Interviewer: The target is a CheW-like domain-containing protein from Deferribacter.

Target sequence: MFLLFDYNQKTLAVNLYDVKNIVLTEDIYPLPFIGNILLGLVNIKGELLPVFNLNTIFKDNFISASKKLISFQNGYNFLIPSDGKIFIENEPGEKIETNLENEFIKANYKCNRKIINLLNLNKIKDQINNTLLKEAK

Starting nanobody, numbered sequentially: QVQLVESGGGLVQAGGSLRLSCAASGISSNRFFMAWYRQDPGKQRALVARILGPGVTKYDDSVKGRFTISRDNAKNTVHLQMNSLKPEDTAVYYCNAYDLQTDEQYWGQGTQVTVSS

Predicted structure:
Amino acid sequence: MFLLFDYNQKTLAVNLYDVKNIVLTEDIYPLPFIGNILLGLVNIKGELLPVFNLNTIFKDNFISASKKLISFQNGYNFLIPSDGKIFIENEPGEKIETNLENEFIKANYKCNRKIINLLNLNKIKDQINNTLLKEAK
Amino acid sequence: QVQLVESGGGLVQAGGSLRLSCAASGISSNRFFMAWYRQDPGKQRALVARILGPGVTKYDDSVKGRFTISRDNAKNTVHLQMNSLKPEDTAVYYCNAYDLQTDEQYWGQGTQVTVSS
């Protein structure tokens, strides 16, 4: 089962089991010297969590108008922005054999005549942790 | 139009069980997160259980292992099976629906659960 969400005219997915909640906020606190890896930090009930910049994955300059962030459980202590529409997909369709050169995409699926990019939350987690560790020094 | 109507509350002795039901209209399984909240006097509503999809649930630590949230899409109902009830479980319980498209939340009228010692 997937949570599907839009980003810059793409349909992205995460495993629904890893999703915690949808967060609405305008208060993302930018971090200097992080480049395009993180949009910033957000305060969730007193805890500061990083917001991953999806432009890192797709090499875009897209700026979302949406205030929606996806929060996660199971050790994924970060948020991912969405571009508006969010759906629950119980039956994601067929896994497409693709040559995945993008380490942040775990797999592709065909669902309802759309190509869906399943994000690799482990790779995103590693990228965030490596970035934050460098800046702590 | 989204409407939520709770039922199944009442008075029960400690150690007993209740099954709360939420009749939901105007919702779809692919668009809404469903949840049960509780409210104690003078406090904000607190999450008890949430169901995002089949087998994808989250529980407050105080009810984990005792309560089970479930959703029947064919009947448009959400249930909270409450087992091993304690006096601390006494509260007004609310059904909640979160619309993933509009970010609006919908609430039922609430149902009283009272657990006597």

Designer: Every structure and binding outcome here is a computational prediction, not a measurement.

Interviewer: The first trial is P54N/V56I, in the nanobody's CDR2. What happens?

Designer: It is predicted to bind far worse, so the starting design remains the running best. Originally, P54 rests against the target's M1, and V56 against its L16 and Y17. The variant has no reliable placement on the target. Losing proline's rigidity or crowding the valine's site could be responsible.

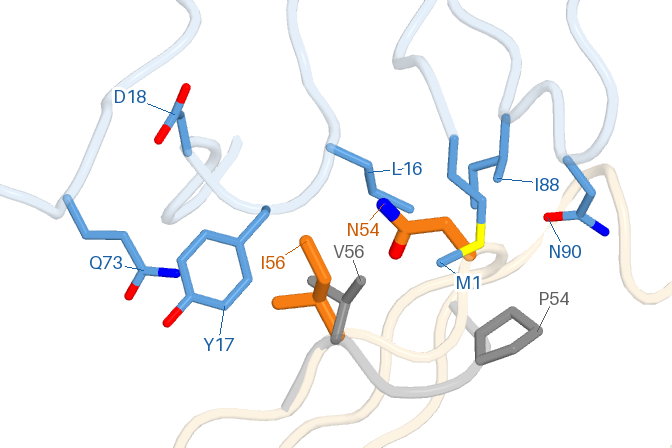
P54N/V56I laid onto the earlier pose near the target's M1, L16 and Y17, with old side chains gray, new ones orange and target residues blue. Each close-up shows one of several predicted models, with close polar atoms joined by dashes; a bond that most other predictions lack is treated as absent in the text.

Interviewer: What about N30Y in CDR1 with K58Y in CDR2?

Designer: Computed binding is about level, and neither change is kept. K58 sits near the target's K20, positive against positive, whereas Y58 hydrogen-bonds to that lysine and lies against it and the target's Q73. But N30's backbone hydrogen bond to target I88 disappears, and Y30 only grazes the surface. With other contacts shifting too, gains and losses may cancel.

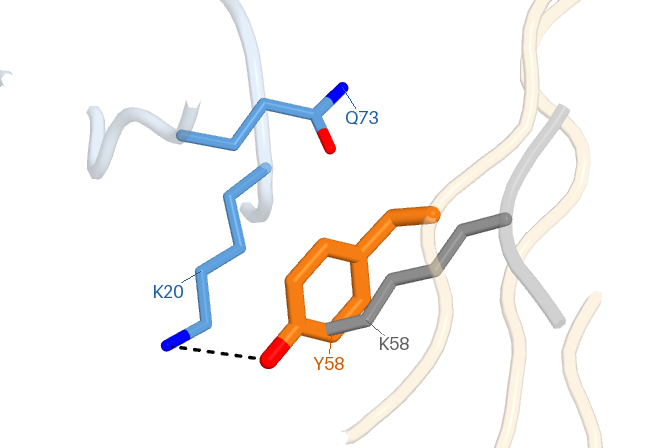
K58Y beside the target's K20 and Q73.

Interviewer: And Y98R, in CDR3?

Designer: The prediction is essentially unchanged, so tyrosine stays. Y98 leans on the target's I22. Arginine preserves that contact and hydrogen-bonds to the target's N21 and I22 backbone, while the binder's F33 loses touch with target L3. The new bonds may only repay the cost of taking a charged group out of water.

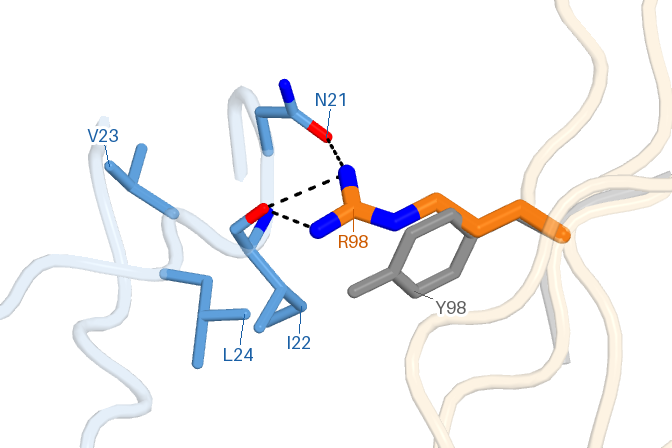
Y98R with the target's N21, I22, V23 and L24.

Interviewer: How does S29R/F32W, in CDR1, fare?

Designer: It comes out behind in the prediction and is dropped. Both original residues only brush the target's I88, yet the variant yields no dependable pose. Such light contacts don't explain the loss, though larger side chains might disturb the loop's shape.

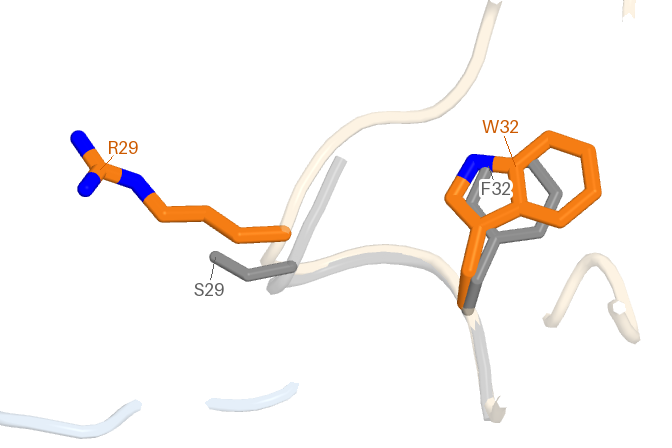
S29R/F32W, with no target residue close enough to be drawn.

Interviewer: Next is G53P in CDR2 with L100V in CDR3.

Designer: Computed binding goes down sharply, with no trustworthy pose. G53 hardly meets the target's L16, but L100 nestles among its I22, I86 and I88 and makes a backbone hydrogen bond to its K68. Valine may be too short for that hydrophobic patch, or proline may force an unsuitable backbone on CDR2.

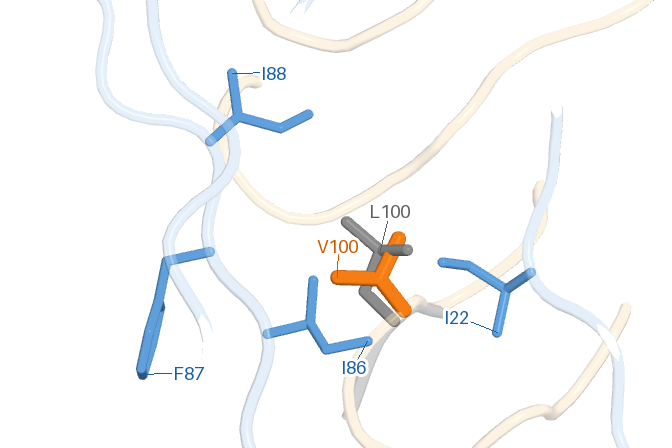
L100V laid onto the earlier pose, with the target's I22, I86, F87 and I88.

Interviewer: What does G53D/D103E do?

Designer: It is predicted to destabilize the complex greatly. D103, in CDR3, forms a salt bridge with the target's K68 and sits against its L24. Glutamate keeps the charge but reaches farther, while aspartate at 53 brings charge near the target's hydrophobic L16. Without a credible pose, I can't separate their effects.

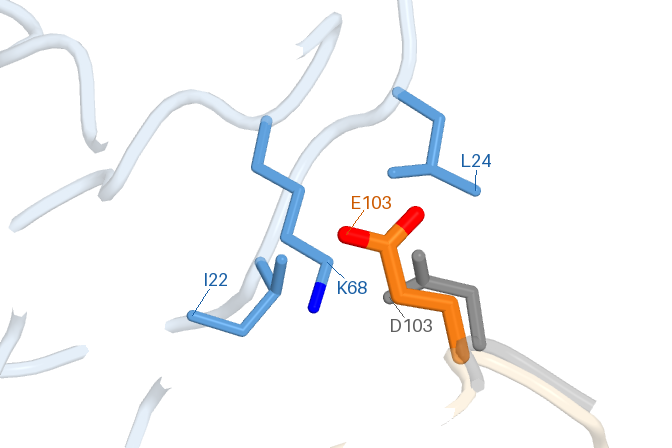
D103E laid onto the earlier pose, near the target's I22, L24 and K68.

Interviewer: And F33Q/D103P?

Designer: This pair falls far behind in the prediction and finds no settled position. F33, in CDR1, covers the target's L3 and I88, greasy side chains that polar glutamine would probably suit poorly. Proline at 103 gives up the charge that pairs with target K68 and constrains the backbone. Either could be costly.

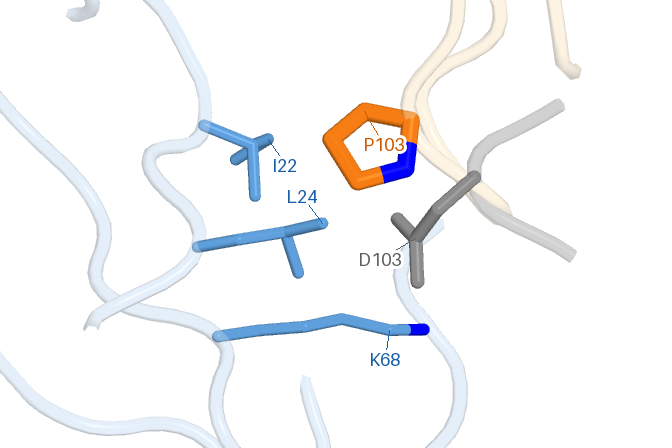
D103P with the target's I22, L24 and K68.

Interviewer: What about D103Y alone?

Designer: The variant is predicted to bind much worse, and here a single change is responsible. Tyrosine is bulky and neutral, so it cannot reproduce the salt bridge to the target's K68. No convincing pose emerges, which leaves both lost charge and crowding as possible reasons.

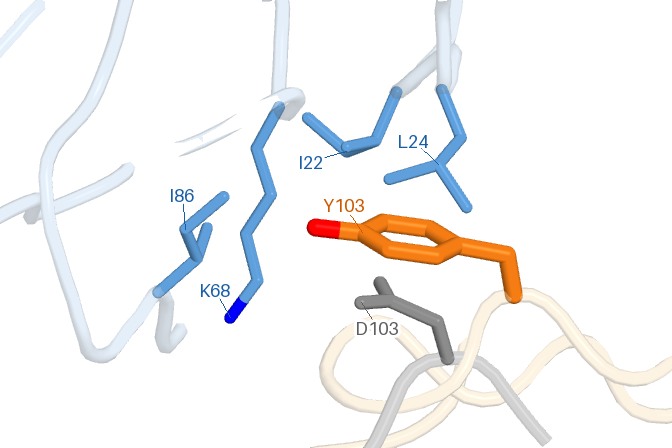
D103Y among the target's I22, L24, K68 and I86.

Interviewer: And K58Y by itself?

Designer: Computed binding goes up, making this the running best. Tyrosine removes the like-charge pairing with the target's K20, hydrogen-bonds to it, and lies against both K20 and the target's Q73. The binder's T57 also gains a backbone hydrogen bond to Q73. Relieved repulsion and closer packing plausibly outweigh the backbone bonds lost from the binder's N30 and L100. The comparison also suggests that N30Y offset this benefit earlier.

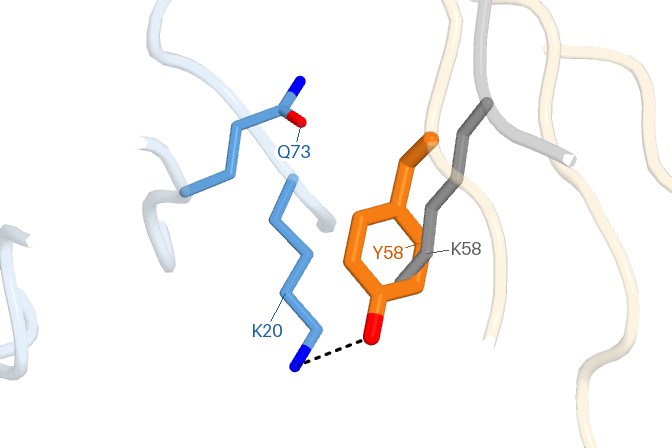
K58Y next to the target's K20 and Q73.

Interviewer: Building on that, what does L52I/G55D do in CDR2?

Designer: It is predicted to stabilize the complex, and both changes carry forward. Isoleucine keeps leucine's hydrophobic contacts with the target's L16 and V19. G55 has no steady partner, whereas D55 rests against the target's Y17 and hydrogen-bonds to it. Elsewhere, the binder's N30 recovers its backbone bond to target I88, and F33 reaches target N21. The loop may be better seated, but neither change can take sole credit.

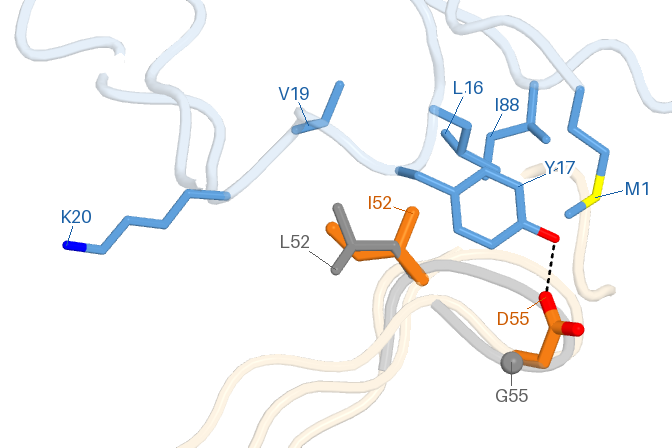
L52I/G55D near the target's L16, Y17 and V19.

Interviewer: How about T57Y/Y58T, which swaps two neighbors?

Designer: Computed binding drops steeply, so the running best stands. Position 57 keeps its hydrogen bond to the target's Q73, since that uses the backbone. T58 still touches the target's K20, but hydrogen-bonds to Q73 instead, and the binder's N30 loses its bond to target I88. Removing the ring from 58 may matter, as may adding bulk at 57. These modest contact shifts don't fully explain so large a fall.

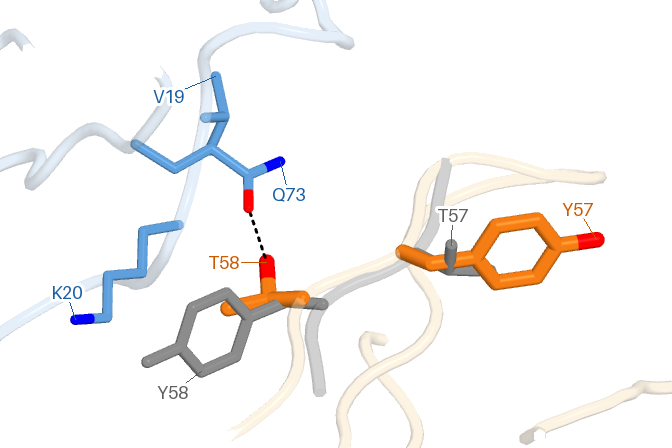
T57Y/Y58T with the target's V19, K20 and Q73.

Interviewer: What happens with D103N?

Designer: It is predicted to bind far worse, and the model cannot place it with confidence. Asparagine is almost the same size and shape as aspartate but carries no charge. That points to the salt bridge with the target's K68 as the important feature, more than simply filling the space beside its L24.

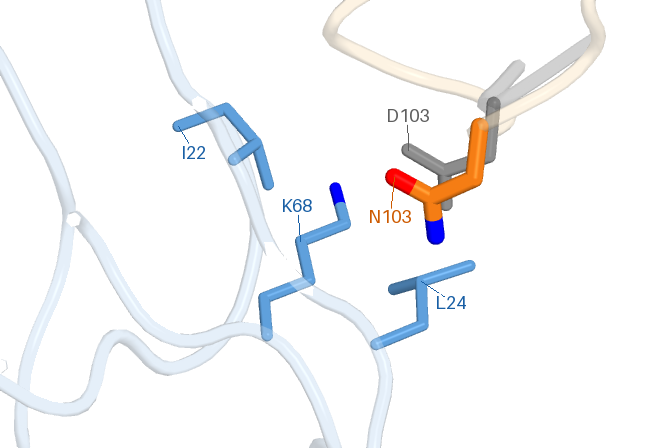
D103N near the target's I22, L24 and K68.

Interviewer: And D55S/Y98F?

Designer: The pair comes out ahead in the prediction and becomes the running best. Serine gives up D55's contacts with the target's Y17 and only skims its M1, so that hydrogen bond appears dispensable. F98 keeps tyrosine's contact with target I22 and adds target L24. A ring without a hydroxyl may suit those hydrophobic neighbors better, although the serine could also contribute.

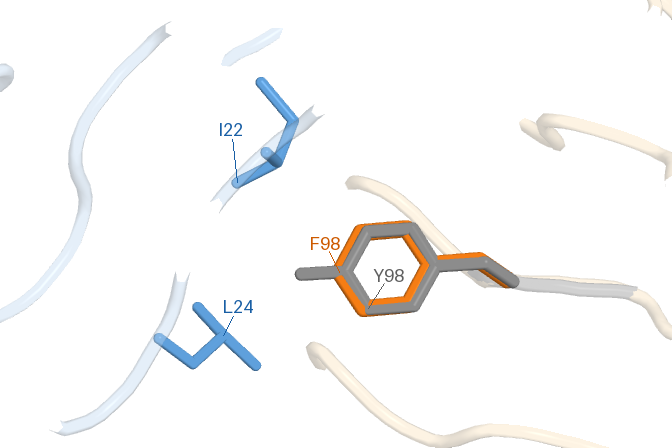
Y98F beside the target's I22 and L24.

Interviewer: What does Y58H do?

Designer: Computed binding holds roughly steady, and tyrosine is retained. Histidine still lies against the target's K20, but loses the hydrogen bond to it and the contact with target Q73. The binder's L100 regains its backbone bond to target K68, while F33 slips off target V19. A largely neutral ring beside K20 may therefore matter more than tyrosine's particular hydrogen bond.

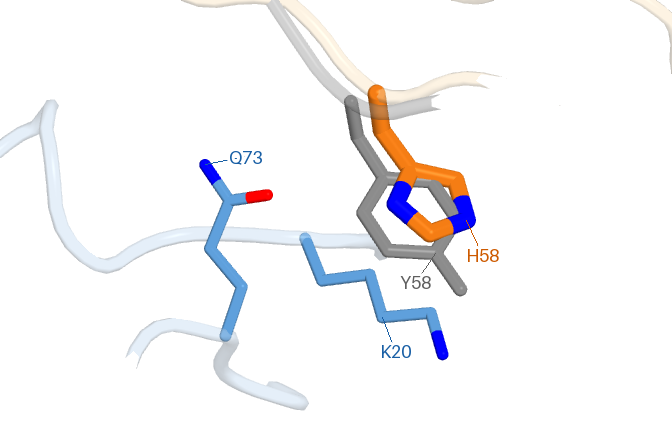
Y58H with the target's K20 and Q73.

Interviewer: How does F33Q/Y58D fare?

Designer: It is predicted to destabilize the complex severely, leaving no reliable pose. In the running best, F33 spans the target's L3, V19, N21, I22 and I88, a mostly hydrophobic surface that glutamine would probably cover poorly. Aspartate at 58 could in principle attract the target's K20, but it sacrifices the ring's packing. This trial doesn't apportion the loss.

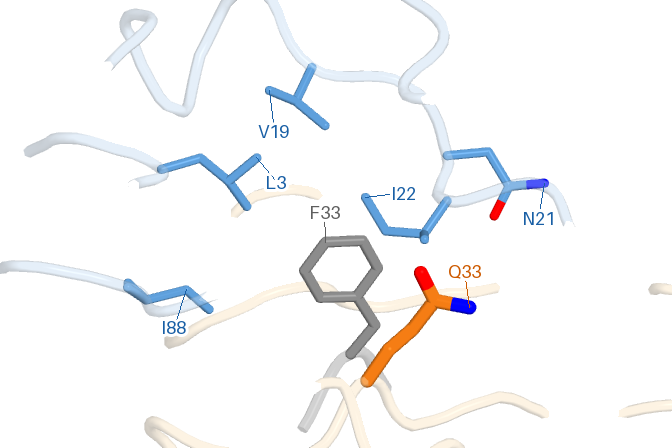
F33Q among the target's L3, V19, N21, I22 and I88.

Interviewer: And F33Y/D103E?

Designer: Computed binding goes down a long way, and the binder's placement becomes uncertain. Both changes look conservative, but tyrosine adds a hydroxyl at F33's largely hydrophobic site, and glutamate may misalign the salt bridge to the target's K68. Both variants containing D103E do badly in the prediction, though each carries another change.

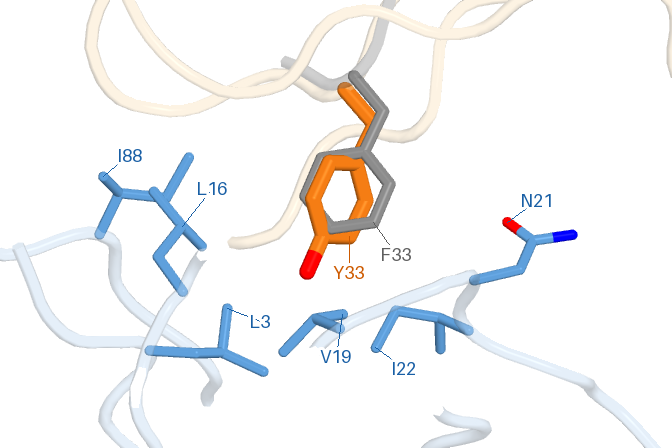
F33Y near the target's L3, V19, I22 and I88.

Interviewer: What about V56I/Y58K?

Designer: This is predicted to bind much worse, again without a dependable pose. Lysine gives up Y58's contacts and restores the positive charge beside the target's K20. The starting design holds a pose with that lysine, so isoleucine may add trouble by crowding the target's L16 and Y17. That fits the P54N/V56I result, but V56I never appears alone.

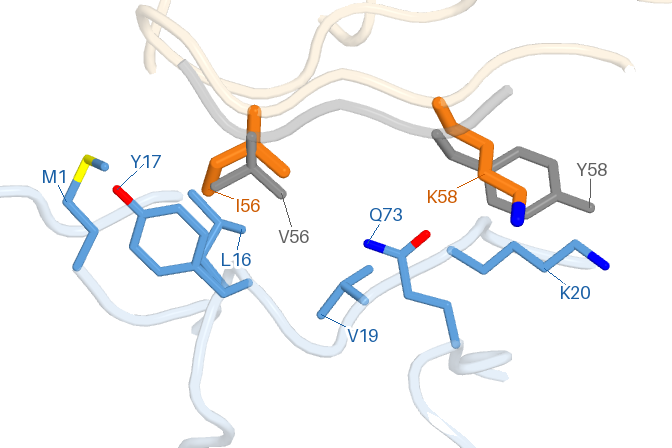
V56I/Y58K with the target's L16, Y17, K20 and Q73.

Interviewer: Which design is best overall?

Designer: The one carrying L52I/G55S/K58Y/Y98F relative to the start. It is predicted to bind far better than the starting nanobody, with a confidently modelled interface.

Its sequence is: QVQLVESGGGLVQAGGSLRLSCAASGISSNRFFMAWYRQDPGKQRALVARIIGPSVTYYDDSVKGRFTISRDNAKNTVHLQMNSLKPEDTAVYYCNAFDLQTDEQYWGQGTQVTVSS

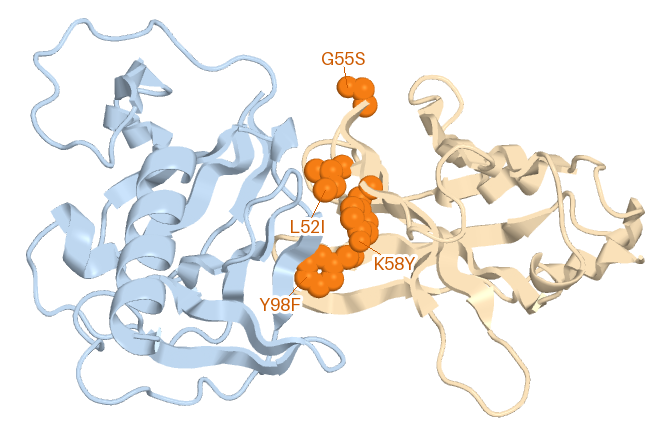
The whole final complex, with the target pale blue, the binder pale orange and side chains that differ from the start as orange spheres.

Interviewer: So what does this target want from a binder?

Designer: The predictions favor hydrophobic coverage with well-placed polar contacts around it. The binder's F33, F98 and L100 cover the target's strand residues, including L3, I22, L24, I86 and I88. In CDR2, I52 and V56 provide aliphatic side chains against the target's helical L16 and Y17, while P54 meets its M1 and N90.

The clearest preferences are for aspartate at binder position 103, paired with target K68, and a neutral ring at 58, beside target K20. Tyrosine and histidine serve about equally there. Hydrogen bonds complete the modelled interface: the binder's N30 to target I88, R50 to K20 and N21, T57 to Q73, and Q101 to I86.

The predictions argue against removing the charge at 103 or putting lysine at 58. More tentatively, because these changes come only in pairs, they discourage polar groups at 33, proline or aspartate at 53, extra bulk at 56, a shorter side chain at 100 and a longer acid at 103. Extra hydrogen bonds are no guarantee either: arginine at 98 adds them without a computed gain.